# A minibinder against the probable chemoreceptor glutamine deamidase CheD

Target sequence: MGEMIKVGMADMNVCKPPDSITTLGLGSCVGIVLYDPGKKVSGMVHVMLPDSTKIKNNENIAKFADTGIDELVRRLLVLGATRSSLVAKIAGGAQMFAFSSNNDMLRVGERNVEATKEKLNSLRIPILAQDTGLNYGRTIEFNPESSELLIKSVGKPQKKI

Starting binder: QDFLEEFLELLFDIFEDFFEDFMEENEEDEDDDDDPSDTTPKVFLVMILFDLFKELYVLFIEN

Folding the sequences together gives this model.
């Protein structure tokens, strides 16, 4: 019997069958799944901010897209993933309110998605699917056996990507 | 070190903990027989408030 591994905000974990992995409450945060589909080794990080170099108190490496993705890759390799086989699915990065600002640096959701994509591209990790942006919150569950990412949003049909 | 920065870091940590606890409590309750739509407006509002606070945090803390 498999368990559902819960990843909290600014945290990460790894997962293999028969277990699955989930994270709740993706507003402007991004849930990033990295996995090796052949080895069925996967992991998830719940990042809250795009860039650790812009924050003085950056000890928690899972909080940021740049440092969180690096550490998740490291853990997957320790668990037996093949580096060249790693692929990604991502979700989140919403703009949860209509308050407008002329300062693009305050659009944290968009910045998180951009930083995530830039980091994954620099590591040559392809993004196979994504459900990002827009204006609603998401909960995600990843099944390493099927490689499906289930997206749950209040008041919307569930979807798998 | 700026007292304002340290105070904002503390408030952010407190709100992160509150948000995570709130989301877990309300997501686990969706397995009850109660209609999960009864908690939807509270969950949506809390997510908006958290993201607003994150934008304020970024405005004052990021370099």
């Amino acid at each position: 019997m498999g368990e559902m591994i819960k990843v909290g905000m600014a945290d990460m974990n790894v997962c293999k069958p028969p277990d699955s992995i989930t994270t709740l409450g993706l507003g402007s945060c991004v849930g990033i799944v990295l996995y090796d589909p052949g080895k069925k080794v996967s992991g998830m990080v719940h990042v809250m901010l795009p860039d650790s170099t812009k924050i003085k108190n950056n000890e928690n490496i899972a909080k940021f897209a740049d440092t969180g993705i690096d550490e998740l890759v490291r853990r997957l390799l320790v668990l037996g993933a093949t580096r060249s086989s790693l692929v990604a699915k991502i979700a989140g990065g919403a703009q949860m309110f209509a308050f407008s600002s002329n300062n693009d640096m305050l659009r944290v959701g968009e910045r998180n998605v951009e930083a995530t994509k830039e980091k994954l591209n620099s590591l040559r990790i392809p993004i196979l699917a994504q459900d990002t942006g827009l204006n609603y919150g998401r909960t995600i569950e990843f099944n390493p056996e099927s490689s499906e990412l289930l997206i749950k949003s209040v008041g919307k049909p569930q979807k798998k990507i | 070190q700026d007292f304002l920065e340290e105070f904002l870091e503390l408030l952010f940590d407190i709100f992160e903990d509150f948000f995570e606890d709130f989301m877990e409590e309300n997501e686990e309750d969706e397995d009850d027989d109660d209609d999960p739509s009864d908690t939807t407006p509270k969950v949506f509002l809390v997510m908006i408030l958290f993201d607003l606070f994150k934008e304020l945090y970024v405005l004052f803390i990021e370099n």

All structures and binding effects here are computed estimates, which only experiments could confirm.

## Helix 1 beside the target's M9 and L24

Trial 1 is F19->A + E20->Q + E27->D + E30->D, and the predicted bottom line is poorer binding. The binder's F19 rests against the target's M9, which alanine hardly reaches. Q20 adds a hydrogen bond to the M9 backbone, D27 stays on the target's L24, and D30 loses a faint contact with the target's K152. Lost hydrophobic cover over M9 may be the cost. The starting design remains the template, meaning the best design so far, on which each trial builds.

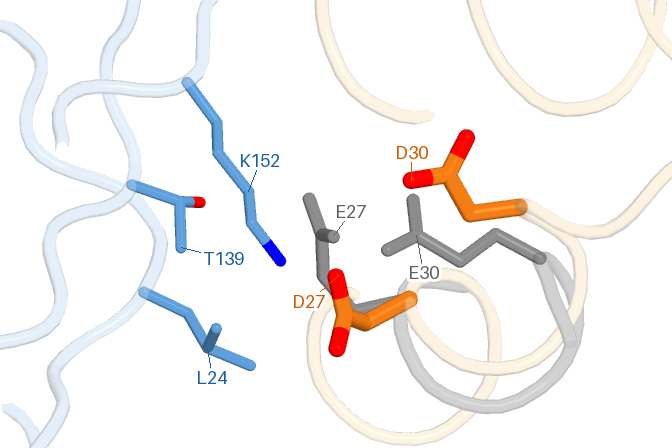
E27->D and E30->D near the target's L24, T139 and K152, with old side chains gray, new ones orange and target residues blue. These views use one predicted model apiece and draw its polar contacts as dashes; the text follows the consensus of the predictions, so the two can differ.

With Q1->M + E9->R + E27->M + E62->A in trial 2, predicted binding comes out weaker than for the template. The variant has no reliable placement, so only the old contacts can guide us. Alanine cannot keep the salt bridge from the binder's E62 to the target's R111, and R9 brings positive charge near the target's N57, in a lysine-rich stretch. Either could contribute.

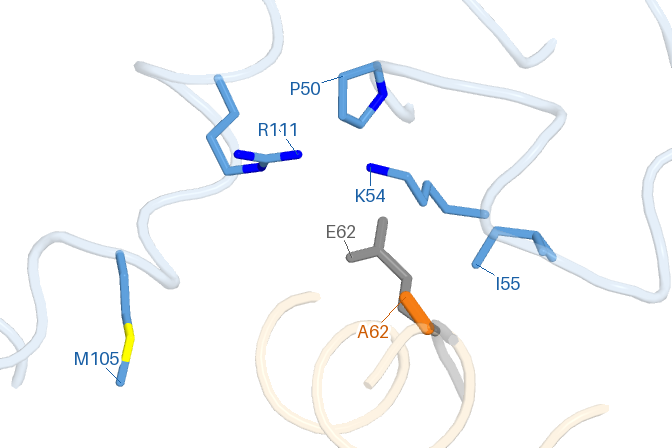
E62->A with the target's K54, I55 and R111.

Upon F19->K + E24->N + D34->P + I48->V in trial 3, the complex is predicted to form more readily. Like phenylalanine, the binder's K19 lies against the target's M9, but it also hydrogen-bonds to the target's G25 backbone. Lysine plausibly suits this spot by offering a hydrocarbon stem with a polar tip. V48 retains contact with the target's M96 and F97, while N24 and P34 contribute little directly. All four substitutions enter the template.

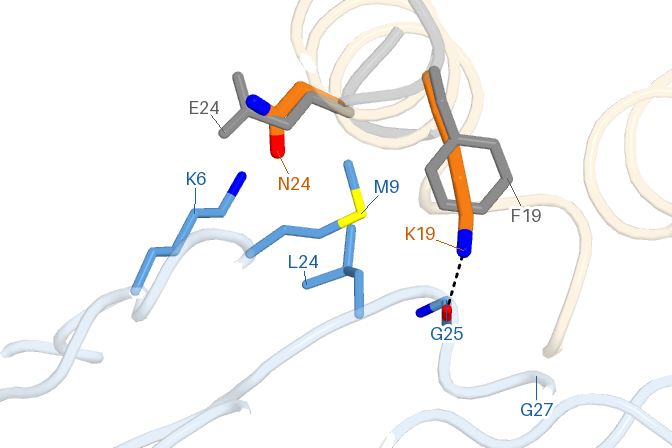
F19->K and E24->N near the target's K6, M9, L24 and G25.

## Helix 2 across the target's M48, M96 and F97

The computed binding call for trial 4, F50->Y + E55->Q + Y57->M + I61->K, is a large loss. No dependable pose emerges. In the template, F50 sits on the target's M48, E55 on its F97 and L106, and Y57 on its I55. Adding a hydroxyl or a charge along this largely nonpolar seam may be costly, but the substitutions cannot be separated.

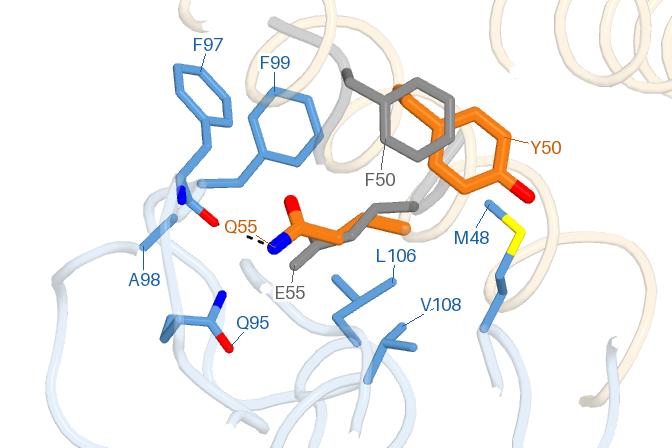
E55->Q and F50->Y with the target's M48, F97 and L106.

If the binder takes on F44->E + F50->L + D51->Y + Y57->W, as in trial 5, its engagement will likely be severely impaired. It settles into a different pose. The binder's D51 normally hydrogen-bonds to both the side chain and backbone of the target's S28; tyrosine instead lies over the target's G25, L26 and G27. E44 leaves the target's M96, and L50 loses the target's M48. Polar anchoring and aromatic packing go together, which probably explains the shift.

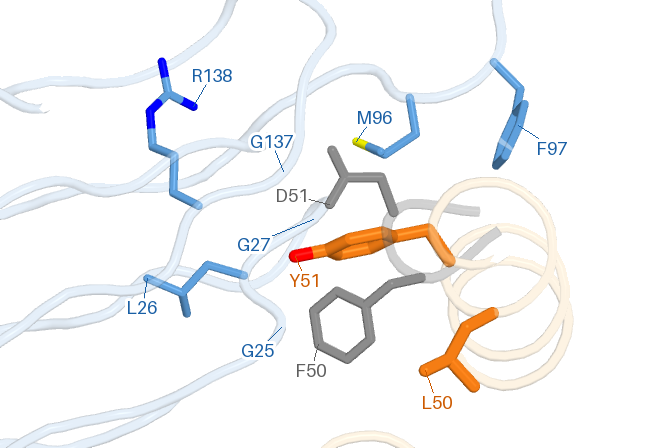
D51->Y and F50->L near the target's G25, L26, G27 and M96, with the old binder laid onto the new pose.

The predicted bottom line on trial 6, E20->A + E30->R + M47->V + L52->A, is much poorer binding. The binder's M47 stretches across the target's G25, L26, M96 and G137, whereas the short, branched valine reaches only M96. A20 gives up a hydrogen bond to the target's M9 backbone, and R30 one to its T139. A52 still meets the target's F97, so the damage more likely comes from the other three.

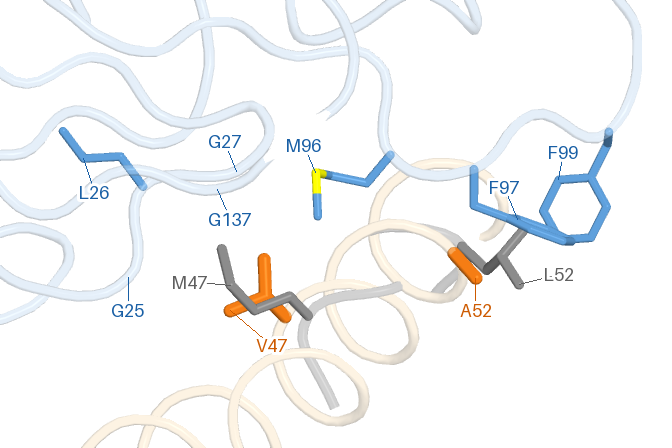
M47->V and L52->A with the target's G25, L26, M96, F97 and G137.

With N24->D + E27->S + F50->N + Y57->H in trial 7, predicted binding is far weaker than for the template, and the pose is uncertain. Serine cannot reproduce the salt bridge from the binder's E27 to the target's K6. N50 and H57 put smaller, more polar groups where aromatic rings cover the target's M48 and I55, presumably a poor match for those greasy side chains.

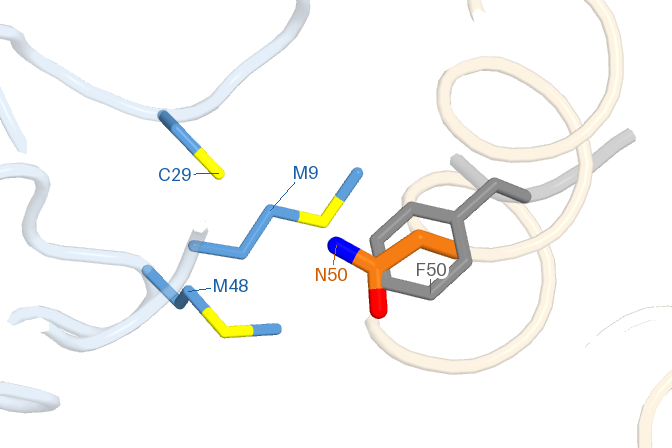
F50->N near the target's M9, C29 and M48.

## The binder's C-terminal end and the target's K54 and I55

Upon Q1->N + E55->D + E62->Q + N63->Q in trial 8, the complex is expected to form far less readily. The model finds no trustworthy arrangement. Q62 removes the charge that pairs with the target's R111, and D55 has less reach toward the target's F97 and L106. The binder's N63 bonds to the target's K54 backbone to backbone, so its side chain seems a less likely cause.

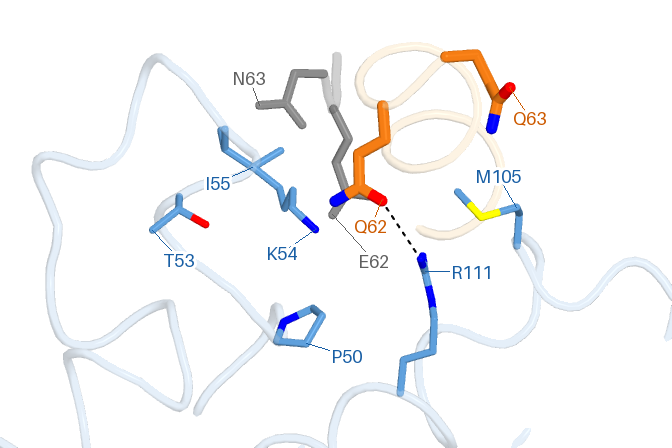
E62->Q and N63->Q with the target's K54, I55 and R111.

For trial 9, E9->Y + E20->Q + L52->Q + Y57->L, the computed call is a large loss, without a settled pose. The template's E9 and Y57 meet neighboring target residues, N57 and I55, so both sides of that loop contact change at once. Q52 also sets an amide where leucine meets the target's F97. These contacts do not single out a cause.

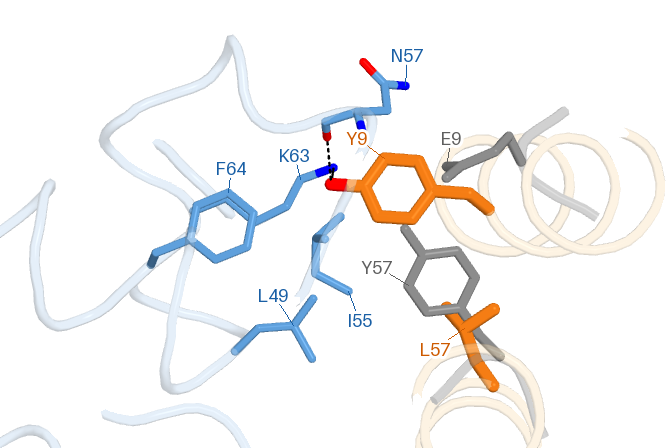
E9->Y and Y57->L near the target's I55, N57 and K63.

Should the binder take on F12->Y + N24->D + E55->W + E62->D, trial 10, engagement will likely be greatly impaired. Its position cannot be assigned with confidence. Tryptophan may be too bulky beside the target's F97 and L106, and D62 may fall short of the target's R111. Y12 also adds a hydroxyl near the target's nonpolar M48.

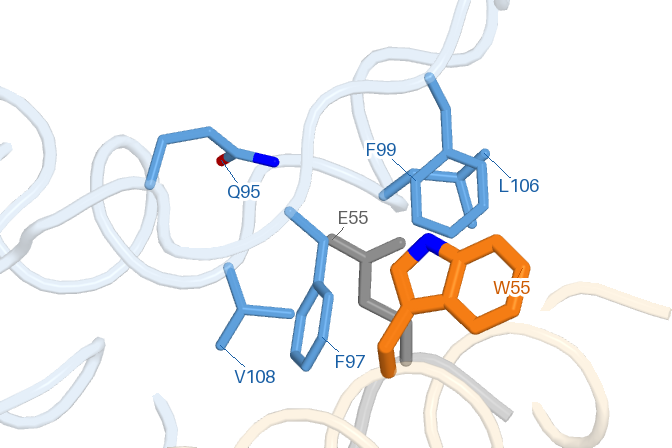
E55->W with the target's Q95, F97 and L106.

## Around the target's T139 and S28

The bottom line on trial 11, M23->E + E30->F + E55->L + L59->R, is poorer predicted binding. The binder's F30 trades a hydrogen bond to the target's T139 for packing on L24, G25 and T139, and L55 adds contact with the target's F99. Meanwhile E23 and R59 place charges against the target's L24 and L106, where methionine and leucine sat. Those mismatches may outweigh the extra packing.

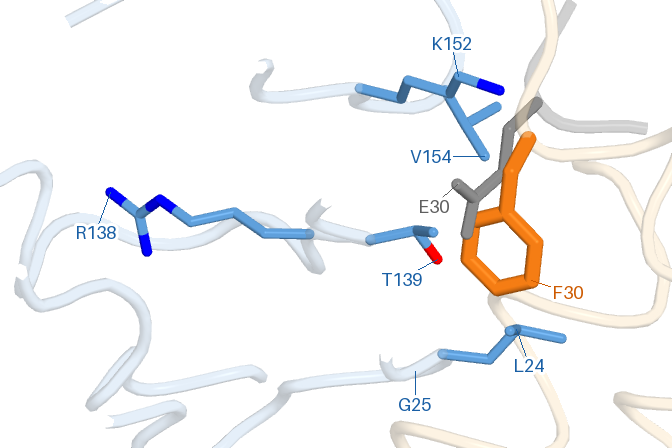
E30->F near the target's L24, G25, T139 and V154.

With Q1->Y + E30->K + V48->W + N63->E in trial 12, computed binding comes out far weaker than for the template. There is no credible pose to inspect. Tryptophan may crowd the target's M96 and F97, which accommodate valine or isoleucine. K30 reverses the charge of a residue that hydrogen-bonds to the target's T139, not far from its positive K152.

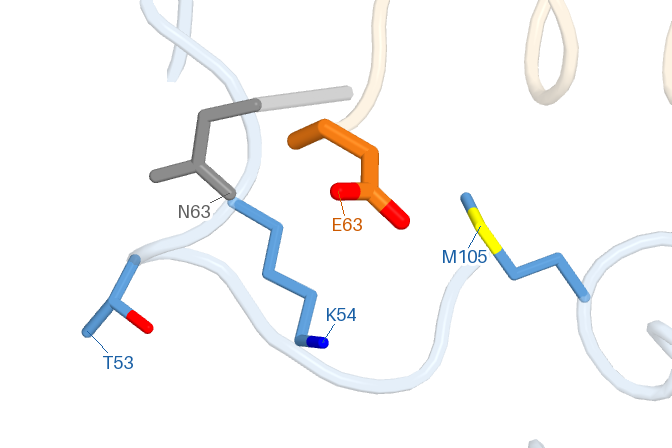
N63->E with the target's T53, K54 and M105.

Upon E9->R + M23->W + D51->A + E55->I in trial 13, the complex is predicted to form much less readily, and its geometry is unresolved. Alanine cannot make the hydrogen bonds from the binder's D51 to the target's S28. That echoes trial 5 and suggests an anchor, although bulky W23 beside the target's L24 and the charge reversal at binder position 9 could share the blame.

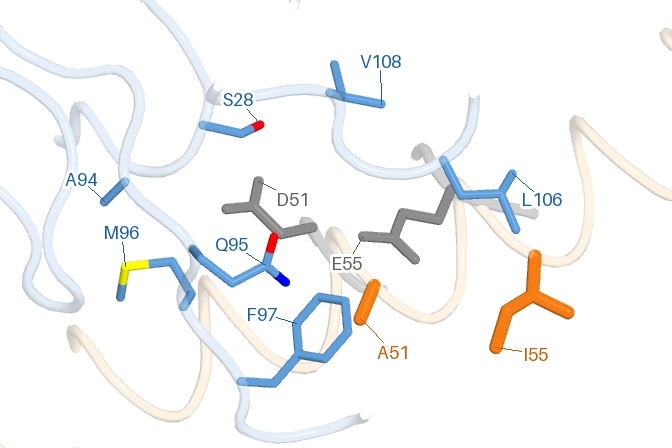
D51->A and E55->I near the target's S28, M96, F97 and L106, with the variant laid onto the earlier design's pose.

## Helix 1 from the target's M48 to its K152

The computed binding call for trial 14, E16->M + E20->Q + D31->L + L52->R, is a gain. The binder's M16 gives up a salt bridge to the target's K63 but lays a nonpolar chain against M9 and M48. L31 likewise exchanges a salt bridge with the target's K152 for packing on T139 and K152. Q20 and R52 retain their predecessors' contacts. Burying nonpolar surface seems worth more here than these ion pairs, and all four substitutions join the template.

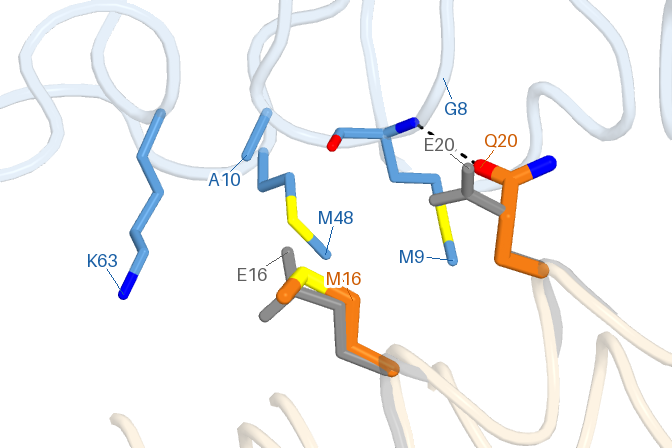
E16->M and E20->Q with the target's G8, M9, M48 and K63.

If the binder takes on E27->M + E55->A, as in trial 15, engagement will likely be enhanced. Methionine is a more natural partner than glutamate for the target's L24. A55 only grazes the target's F97 and L106, so any benefit there may come from removing a carboxylate from nonpolar surroundings. Both are carried forward. E27->M also appeared in trial 2, a reminder that a losing set can contain a usable substitution.

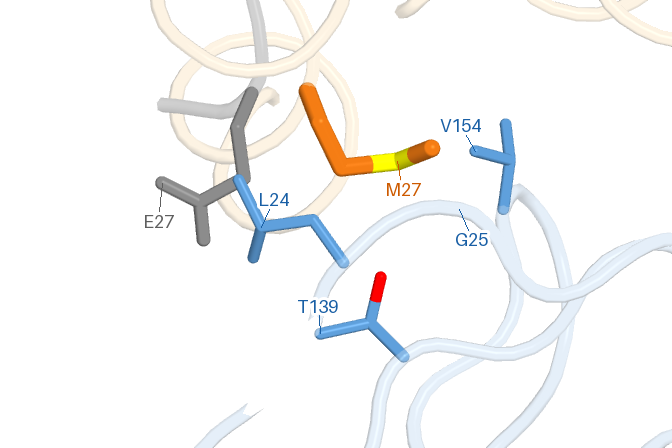
E27->M near the target's L24, G25 and T139.

The predicted bottom line on trial 16, K19->Y + Q20->N + Y57->R + E62->D, is much poorer binding, with no convincing pose. The template's K19 and Q20 hydrogen-bond to the target backbone at G25 and M9, and their replacements have different reach. R57 brings charge to the target's I55, while D62 again shortens the partner of its R111. Any of these could matter.

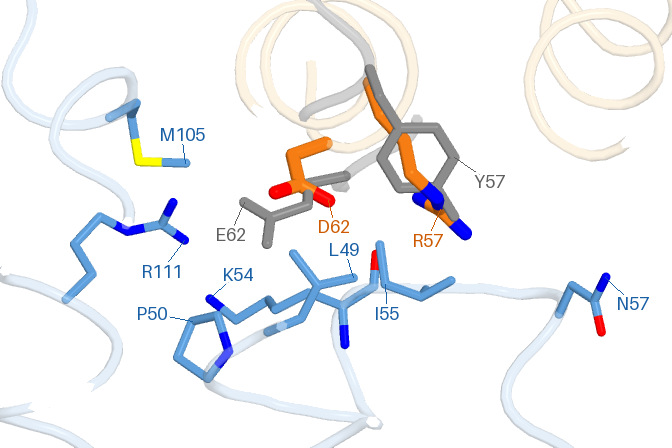
E62->D and Y57->R with the target's K54, I55 and R111.

## The target's L49, V154 and S28 patches

With F12->L + D13->E + T40->V + K54->L in trial 17, predicted binding is stronger than for the template. The binder's L12 stays on the target's M48, and the longer E13 reaches the target's K63 to form a salt bridge. L54 surrenders hydrogen bonds to the target's S28 and M48 but keeps packing on L49, perhaps sparing the cost of burying a lysine. V40 leaves the target's V154, and the binder's P41 takes over. All four substitutions go into the template.

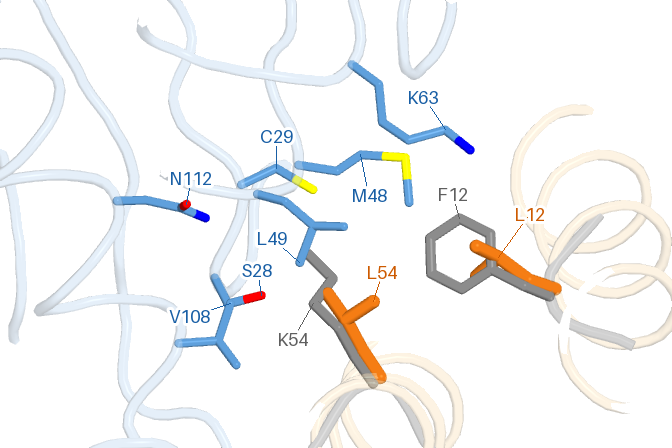
K54->L and F12->L near the target's S28, M48, L49 and K63.

Upon E5->D + L31->Q in trial 18, the complex is expected to form less readily. The binder's E5 only brushes the target's K56, so D5 has little to lose. L31, however, now lies across the target's T139, K152, S153 and V154, and glutamine holds none of these contacts. That points to the leucine as the more important residue, and the template keeps it.

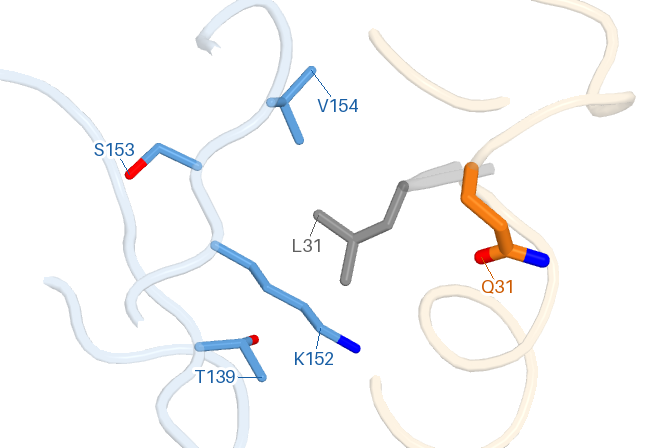
L31->Q with the target's T139, K152, S153 and V154.

The computed call for trial 19, E9->D + D51->E + R52->L + N63->Q, is a loss. All four new residues keep the old contacts, including the hydrogen bonds from binder position 51 to the target's S28. Elsewhere, the binder's M23 slips off the target's G25 and its L54 off L49. The longer E51 may nudge the helices, but the contacts give no clear explanation.

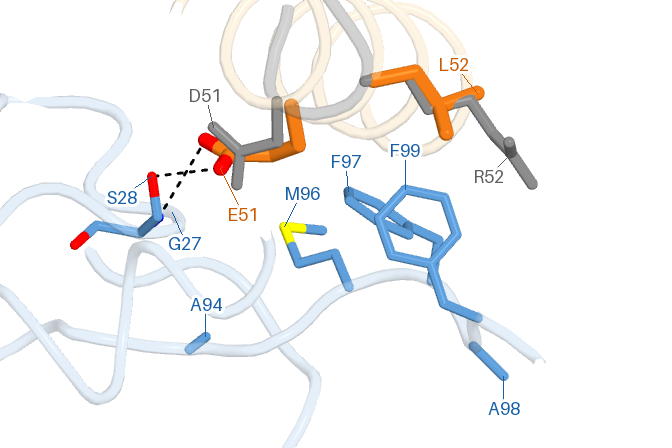
D51->E and R52->L near the target's G27, S28, M96 and F97.

## What CheD wants from a binder

The best design comes from trial 17 and carries the substitutions of trials 3, 14, 15 and 17. It is predicted to bind far better than the start, with a confidently modelled interface.

Final binder: QDFLEEFLELLLEIFMDFKQDFMNENMEDELDDPDPSDTVPKVFLVMVLFDRFLALYVLFIEN

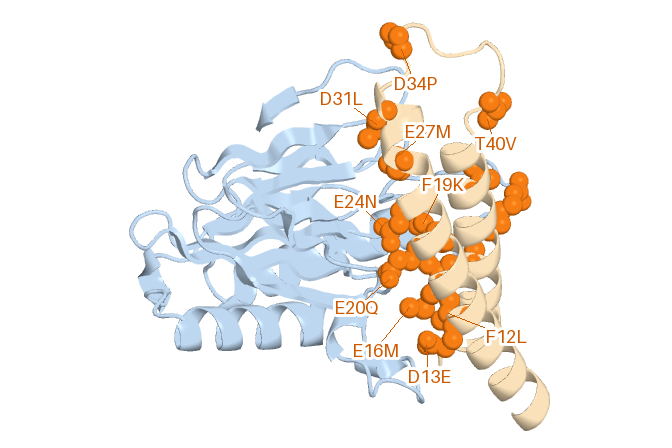
The whole final complex, with the target pale blue, the binder pale orange and side chains that differ from the start as orange spheres.

The predictions favor a broad nonpolar face on both helices. Binder L12, M16 and F50 cover the target's M48, the latter two also reaching M9. M23 and M27 meet the target's L24, and L31 lies on its T139 and the stretch from K152 to V154. On helix 2, F44, V48 and the long, flexible M47 surround the target's M96, L54 meets its L49, and a small A55 joins L59 against its L106.

Polar groups are favored where they reach a definite partner: binder D51 to the target's S28, K19 and Q20 to its backbone at G25 and M9, E13 to K63, and E62 to R111. Charge near nonpolar surface can work on a long side chain, as K19 and R52 suggest.

The predictions argue against shortening M47, making L31 polar, adding charge at binder positions 23 and 59, or putting tryptophan at 48 or 55. Every variant replacing F50, D51, Y57 or E62 also fares worse, so these are best retained. Because substitutions always come in groups, each preference is an inference about that position.